The target is LWR-salt protein, or possibly one domain of it: MPTDAPEDAPTTTDGGDDGGPDRRSAAYVFRVTLRLDPSAAEVSPDRFETTVRAPAPEPGTDGWLLFRDRLWRGELGDPERFHPVVRELLGLGDAPGIAVVDVDFRELRTDESYLRSLRTAIESDPSPFAATDADTVLHQYLGSSIHVRD

The starting design is a minibinder of 71 residues: MNIRIIDDFEKGIVIIIVNMRKGDGSGHIVKVVFKVGKTPEGRQALINFLKVLSKYIPDAKELLEMVEAAN

A model of the two together, with the target as the first chain:
């Protein structure tokens, strides 16, 4: 597993026992482009790229099947339908003058503990999937886009 | 954060030029220019926009605080 690549969002803490594995332990990472067009102001540049992290729910809980529902071979199956999800993650609500114009899936960023739980949940009830082997299932939806921290 | 504010009296606008860190964790700096009408609507639009940005860009929060304080 190549771990030498620079991370886009390096954490300064290893977590240890103190931090617990919350949103930093597993998240789906997206690259998002926003267009800024406020009604009473001009802004330049009027496009802004950012990274958005969707916390990966504990396997078996509500929303844990995001990879199945939204991804295929490491890409969003329907990026435009995902724009409202990104808008909510960014906290934009119905705010005027800010639009999501592009979303690309980058990776599931995870630790070994979450990945183990995910594999276990898939294999304990494979009925939502076309395959029964967790590695086959995960590759089908995420492709090679899983980044595991040591 | 480096902020420059220019009052363009002839156009009735305020131009705010600020260097902001990108919100993607890269640490890269982008120069952002706001041109805002000198009206309550323009001021409120800037405030609302900065409130959204400040969730992801610390420099936007600092600018928001300066804009709100400048009554």
């Amino acid at each position: 597993m190549p771990t030498d690549a620079p991370e886009d969002a390096p954490t300064t803490t290893d977590g240890g026992d103190d931090g617990g594995p919350d949103r930093r332990s597993a998240a789906y990472v997206f690259r998002v482009t926003l267009r800024l067009d406020p009604s009473a102001a001009e802004v330049s540049p009027d496009r802004f790229e950012t990274t958005v992290r969707a916390p990966a729910p504990e396997p078996g809980t509500d929303g844990w099947l995001l990879f199945r529902d939204r991804l295929w071979r490491g890409e969003l199956g329907d990026p435009e339908r995902f724009h409202p999800v990104v808008r909510e993650l960014l906290g934009l609500g119905d705010a005027p003058g800010i639009a999501v114009v592009d979303v690309d899936f980058r990776e599931l960023r995870t630790d070994e503990s979450y990945l183990r739980s995910l594999r276990t949940a898939i294999e304990s009830d494979p009925s939502p999937f076309a395959a029964t082997d967790a590695d086959t299932v995960l590759h089908q939806y995420l492709g090679s886009s899983i980044h595991v921290r040591d | 954060m480096n902020i420059r504010i220019i009052d363009d009296f002839e156009k009735g606008i305020v131009i705010i030029i600020v260097n902001m860190r990108k919100g993607d964790g890269s640490g890269h700096i982008v120069k952002v220019v706001f041109k805002v009408g000198k009206t309550p609507e323009g001021r409120q639009a800037l405030i609302n926009f900065l409130k959204v940005l400040s969730k992801y860009i610390p420099d936007a929060k600092e600018l928001l605080e300066m804009v709100e304080a400048a009554n």

The site centers on the target's strand residues A41 to S44 and F48 to V52, with a loop at P38 to A40 and hydrophobic side chains nearby, including L34, L36, L90, L92 and I98. Below, residues belong to the binder unless marked as the target's. All structures and outcomes are computed predictions, and none has been tested by experiment.

The starting design cannot be placed reliably on the target, so K55, in its helix, has no known partners. What does K55→R do? It is predicted to boost binding greatly, and this variant becomes the incumbent. R55 hydrogen-bonds to target T50 and the backbone of target T51 while resting against target L90. Arginine keeps the positive charge but offers a broader array of hydrogen-bond donors, which probably helps anchor the helix.

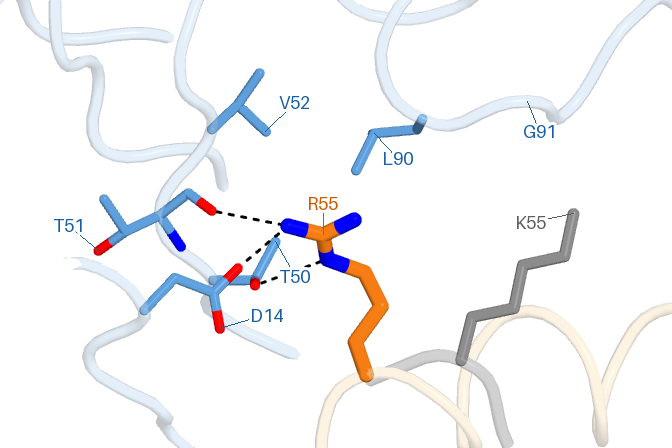
K55→R near target T50, T51 and L90, with the old side chain gray, the new one orange and target residues blue. These views use one predicted model apiece and draw its polar contacts as dashes; the description keeps to bonds found in a majority of the models.

What about R21→S/F34→I/E41→I/R55→Y? R21 and E41 graze the target, F34 lies against target A41 and V43, and R55 makes the bonds just described. The variant is a far poorer predicted binder, with no dependable placement. Losing R55 is a plausible cause, though the replacements are not separated.

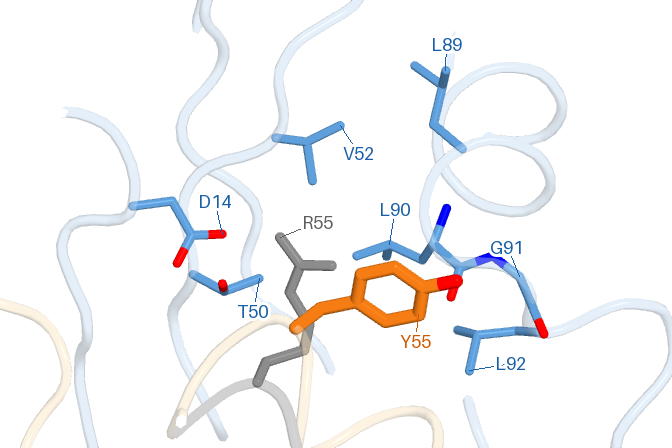
R55→Y, laid onto the incumbent's pose, near target T50 and L90.

In the helix, F49 touches target L36 and V43. How does F49→I fare? It is predicted to weaken binding sharply. I49 meets target L36, P38 and I98, and the binder shifts, gaining contacts with target A40 and F48 but losing others with target P10 and P45. The repositioning may matter more than the side chain itself.

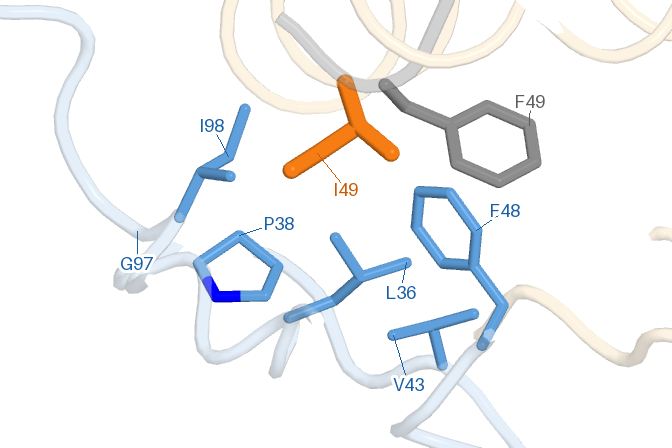
F49→I among target L36, P38, V43 and I98.

Does A45→D matter, where a helix alanine brushes target P38, A40 and A41? Predicted binding is essentially unchanged, and the incumbent stays. D45 hydrogen-bonds to the backbone of target S39, A40 and A41. A carboxylate suits a loop's backbone amides, but the cost of shedding water may cancel the gain.

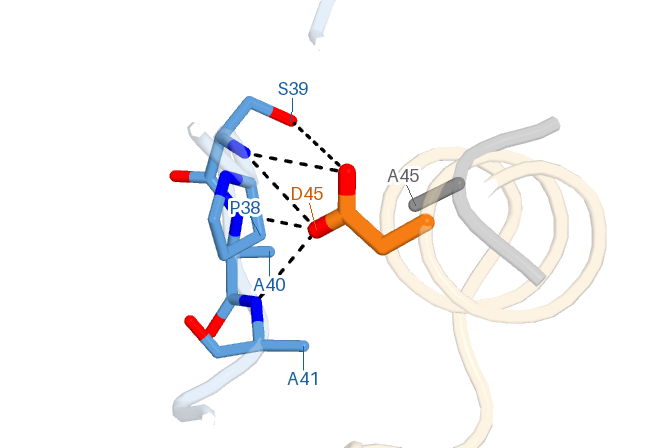
A45→D beside target P38, S39, A40 and A41.

What if it comes as part of G37→K/A45→D/Y56→E/I57→Y? G37 and A45 skim the target loop, Y56 touches target P10 to T12, F48 and E49, and I57 has no lasting partner. The combination is expected to help and becomes the incumbent. In a shifted pose, K37 pairs backbones with target A40, and D45 again bonds to the loop. E56 hydrogen-bonds to target T50 and the backbone of target T51, while L53, E56 and Y57 gather on target F48. Securing both ends of the site may explain the gain, but no single replacement can take the credit.

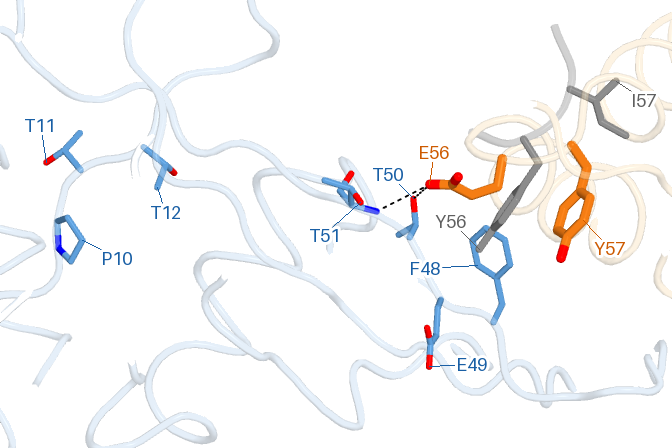
Y56→E/I57→Y near target F48, E49, T50 and T51.

Along the binder's third strand, V30 rests on target P45, K31 grazes target S44 and P45, and K37 meets target A40, as loop residue T39 faintly does. What follows from V30→W/K31→N/K37→F/T39→Y? The variant is predicted to bind much worse. W30 reaches target F48 and F37 keeps the backbone bond, but Y39 finds no stable partner and V36 leaves target A41. The pose shifts, perhaps to accommodate the added rings.

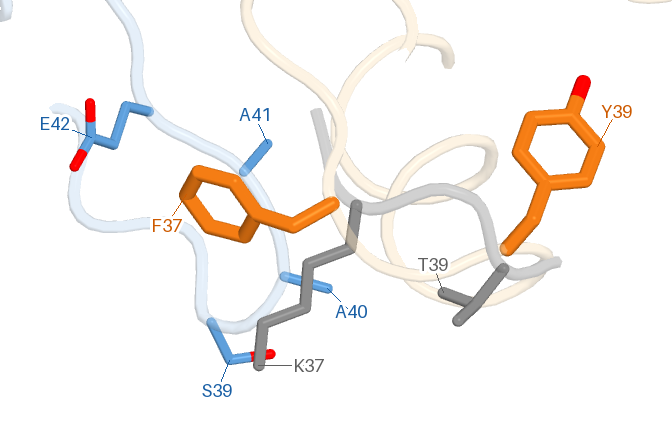
K37→F/T39→Y beside target S39 to E42.

How does the interface take V33→S/F34→Y/F49→R/V52→I? V33 pairs with target S44 and F34 touches target V43, while F49 and V52 cover a patch including target L34, L36, V43 and F48. These replacements are expected to hurt badly. The contacts at 33 and 34 persist and I52 meets target L34 and L92, but R49 retains only target L36. A charge in this hydrophobic patch is the likeliest problem.

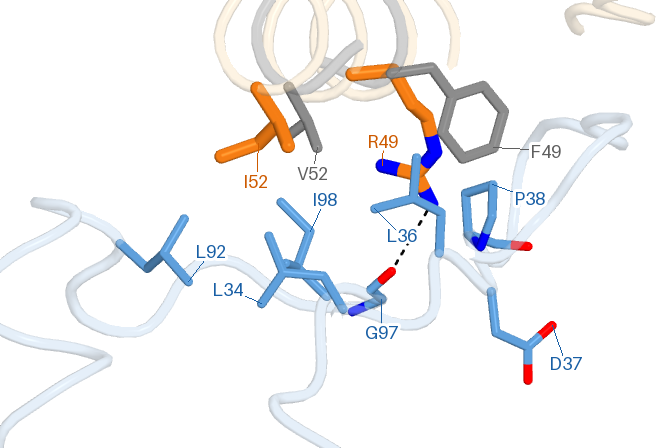
F49→R/V52→I among target L34, L36, L92 and I98.

R55 bonds to target T50 and T51 and leans on target L90. What is the effect of R55→H alone? It is predicted to diminish binding. H55 touches target L90 and bonds to its backbone, but lets go of both threonines. Histidine is probably too short to bridge them as arginine does.

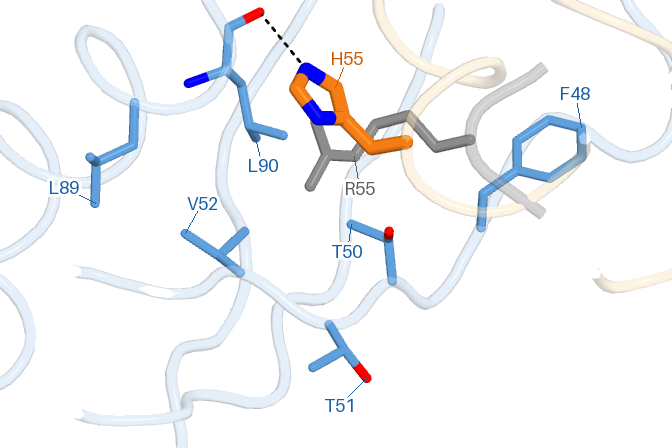
R55→H near target T50, T51 and L90.

In the incumbent, F49 now touches target L36, P38 and A41 to V43. What does F49→I do here? This time it is predicted to strengthen binding, and it is carried forward. I49 sits against target P38 and V43, and D45 gains a bond to the backbone of target S39. The smaller side chain may let the repositioned helix settle against the loop. The same replacement can thus have opposite effects in different surroundings.

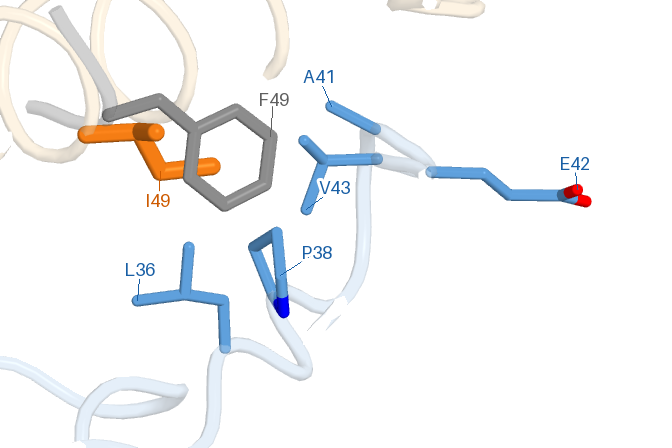
F49→I near target L36, P38 and V43.

What happens with V32→S/T39→V/G42→W/E56→D? The first three positions make only glancing contact, whereas E56 touches target F48 and bonds to target T50 and T51. Predicted binding holds level, so the incumbent remains. D56 keeps only target T50, while V39 meets target A40, and K37 and D45 add bonds to target S39. Gains at the loop may offset the losses.

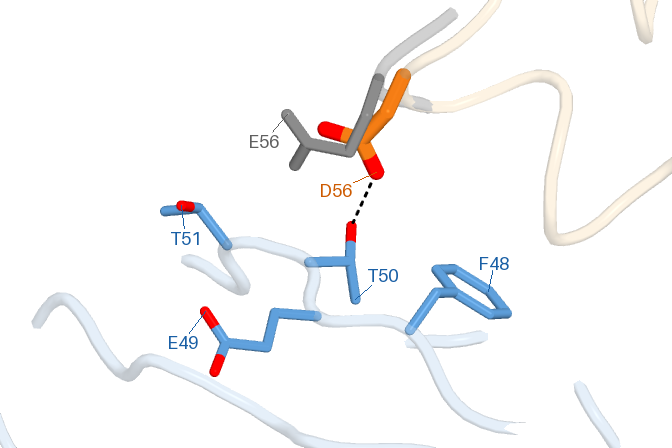
E56→D beside target F48, T50 and T51.

K37 lies against target A40 and pairs with its backbone. Does K37→I make a difference? No appreciable change in binding is expected, and K37 stays. Isoleucine preserves both contacts, consistent with a position that works mainly through its backbone.

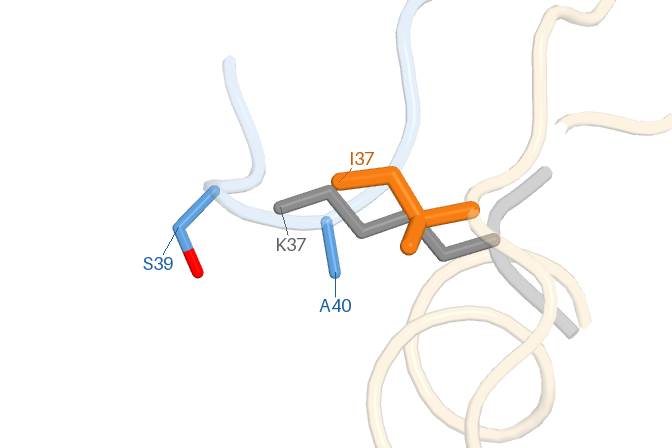
K37→I beside target S39 and A40.

And I3→A, at a first-strand position with no persistent target contact? The variant is predicted to bind about as well and is not adopted. A3 also stays clear of the target, and the fold apparently tolerates it.

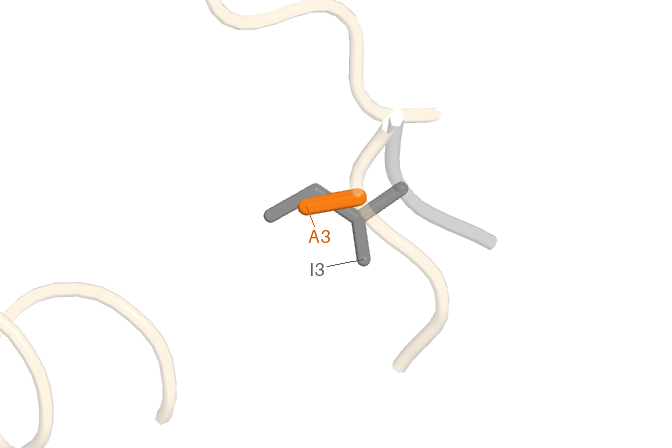
I3→A, with no target residue close enough to draw.

K35 and K37 pair with target E42 and A40, D45 bonds to the target loop, and I49 touches target P38 and V43. How does K35→Y/K37→M/D45→F/I49→W compare? It is a poorer predicted binder. The backbone pairing survives, and F45 and W49 find hydrophobic partners, including target I98. However, the loop bonds from position 45 vanish, and R55 loses its bond to target T50. The added bulk may not repay those polar contacts.

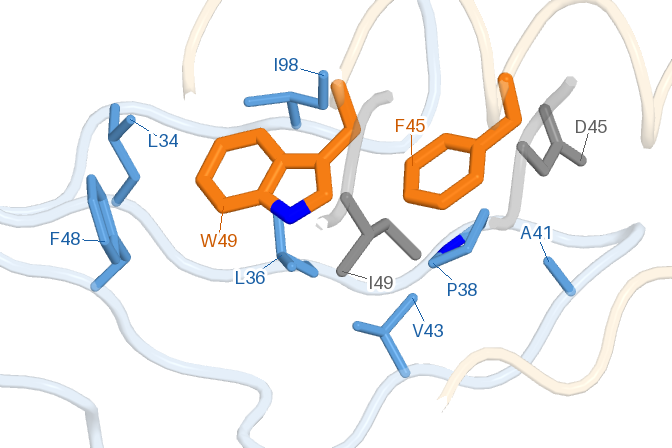
D45→F/I49→W among target L34, L36, P38, F48 and I98.

What does reversing a charge with K35→D do, where the lysine pairs backbones with target E42? It leaves predicted binding about the same and is not kept. D35 brings like charges together, yet the backbone bond holds. Water may screen the repulsion.

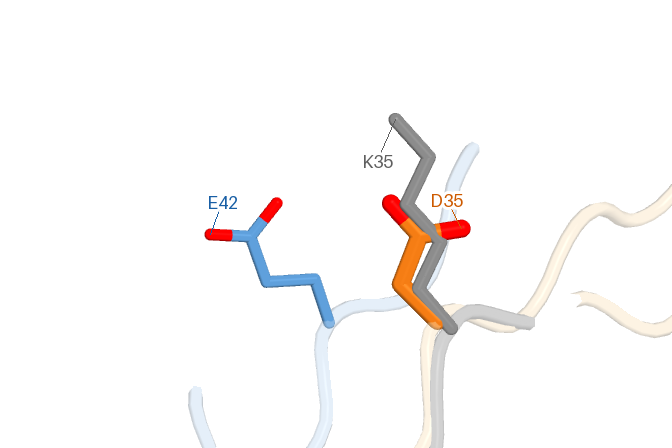
K35→D opposite target E42.

F34 touches target V43, K35 and K37 pair with the target backbone, and R55 spans target T50, T51 and L90. Where does F34→R/K35→Y/K37→I/R55→S lead? It is predicted to diminish binding severely, leaving no trustworthy pose. Since K37→I alone is neutral, suspicion falls mainly on losing R55 and putting a charge at hydrophobic position 34.

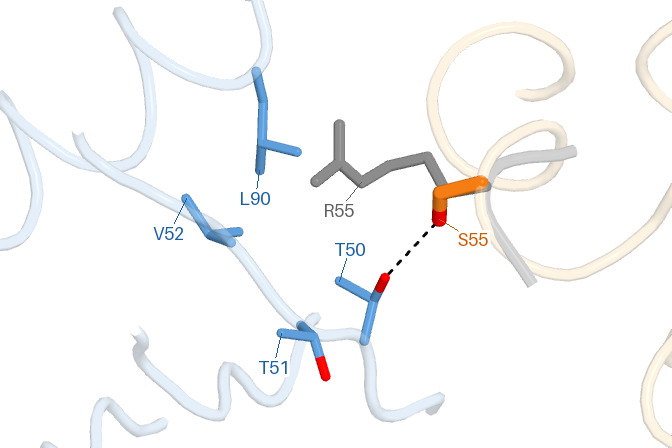
R55→S near target T50, T51 and L90.

How about K35→F, which puts a ring on the residue paired with target E42? It is expected neither to help nor to hurt, so K35 remains. F35 keeps the backbone bond and leans on target E42. With lysine, aspartate and phenylalanine faring alike, the side chain here seems to matter little.

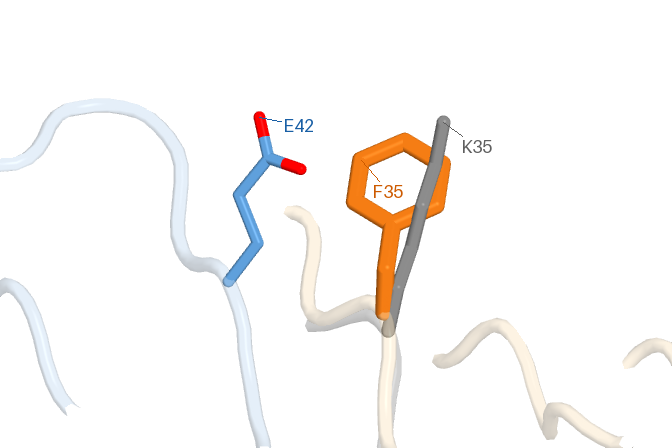
K35→F opposite target E42.

What comes of F34→I/K37→R/I49→V/L53→F? F34 and I49 share target V43, I49 also meets target P38, K37 pairs with target A40, and L53 touches target F48. The variant is a comparable predicted binder, and the incumbent stands. I34 and R37 keep those contacts, V49 loses target P38, and F53 spreads across target L36, V43 and F48. One larger hydrophobic residue may compensate for smaller neighbors.

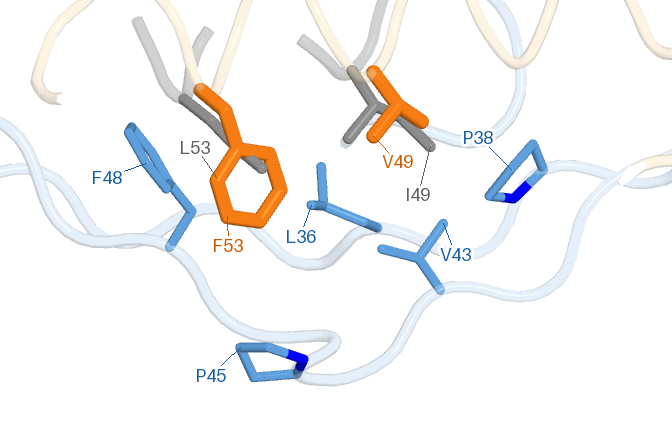
I49→V/L53→F among target L36, P38, V43 and F48.

In the helix, E41 only brushes target A40. Does E41→M change anything? Predicted binding is much the same, and the replacement is set aside. M41 rests more fully on target A40, but that contact is probably too peripheral to count.

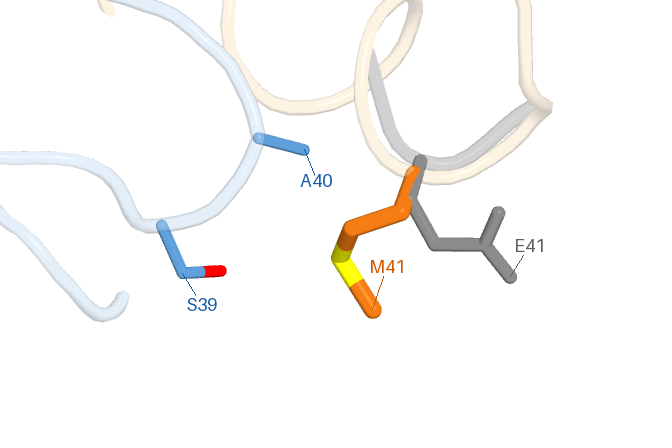
E41→M beside target S39 and A40.

The best design overall, a far better predicted binder than the start, carries G37→K/A45→D/F49→I/K55→R/Y56→E/I57→Y: MNIRIIDDFEKGIVIIIVNMRKGDGSGHIVKVVFKVKKTPEGRQDLINILKVLSREYPDAKELLEMVEAAN

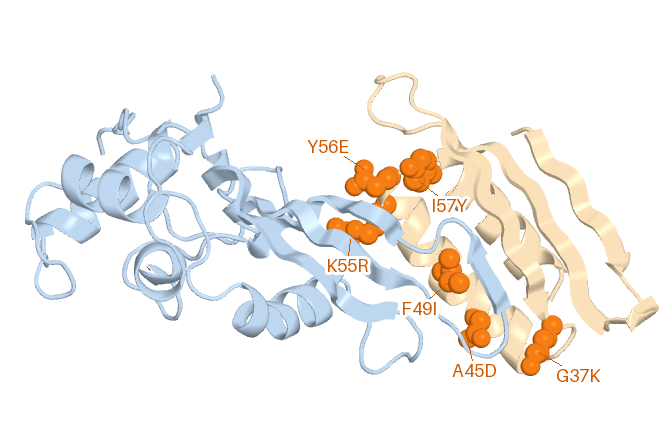
The final complex, with the target pale blue, the binder pale orange and side chains that differ from the start as orange spheres.

The predictions favor a binder that lays a strand alongside the target's strand and a helix over the neighboring hydrophobic patch. Binder positions 33, 35 and 37 pair backbones with target S44, E42 and A40, and positions 35 and 37 accept varied side chains. The clearest preference is for arginine at 55, bridging target T50, T51 and L90. Hydrophobic residues suit 34, 49, 52 and 53, facing target P38, V43 and F48. Isoleucine is preferred to phenylalanine at 49 only once K37, D45, E56 and Y57 are present. Those four are supported as a group, with D45 bonding to the target loop, E56 to the target threonines, and Y57 resting on target F48.

The predictions argue against replacing R55. Less certainly, because the evidence comes from combined replacements, they also disfavor charges at 34 or 49 and several bulky rings added at once along the strand or beside the target loop.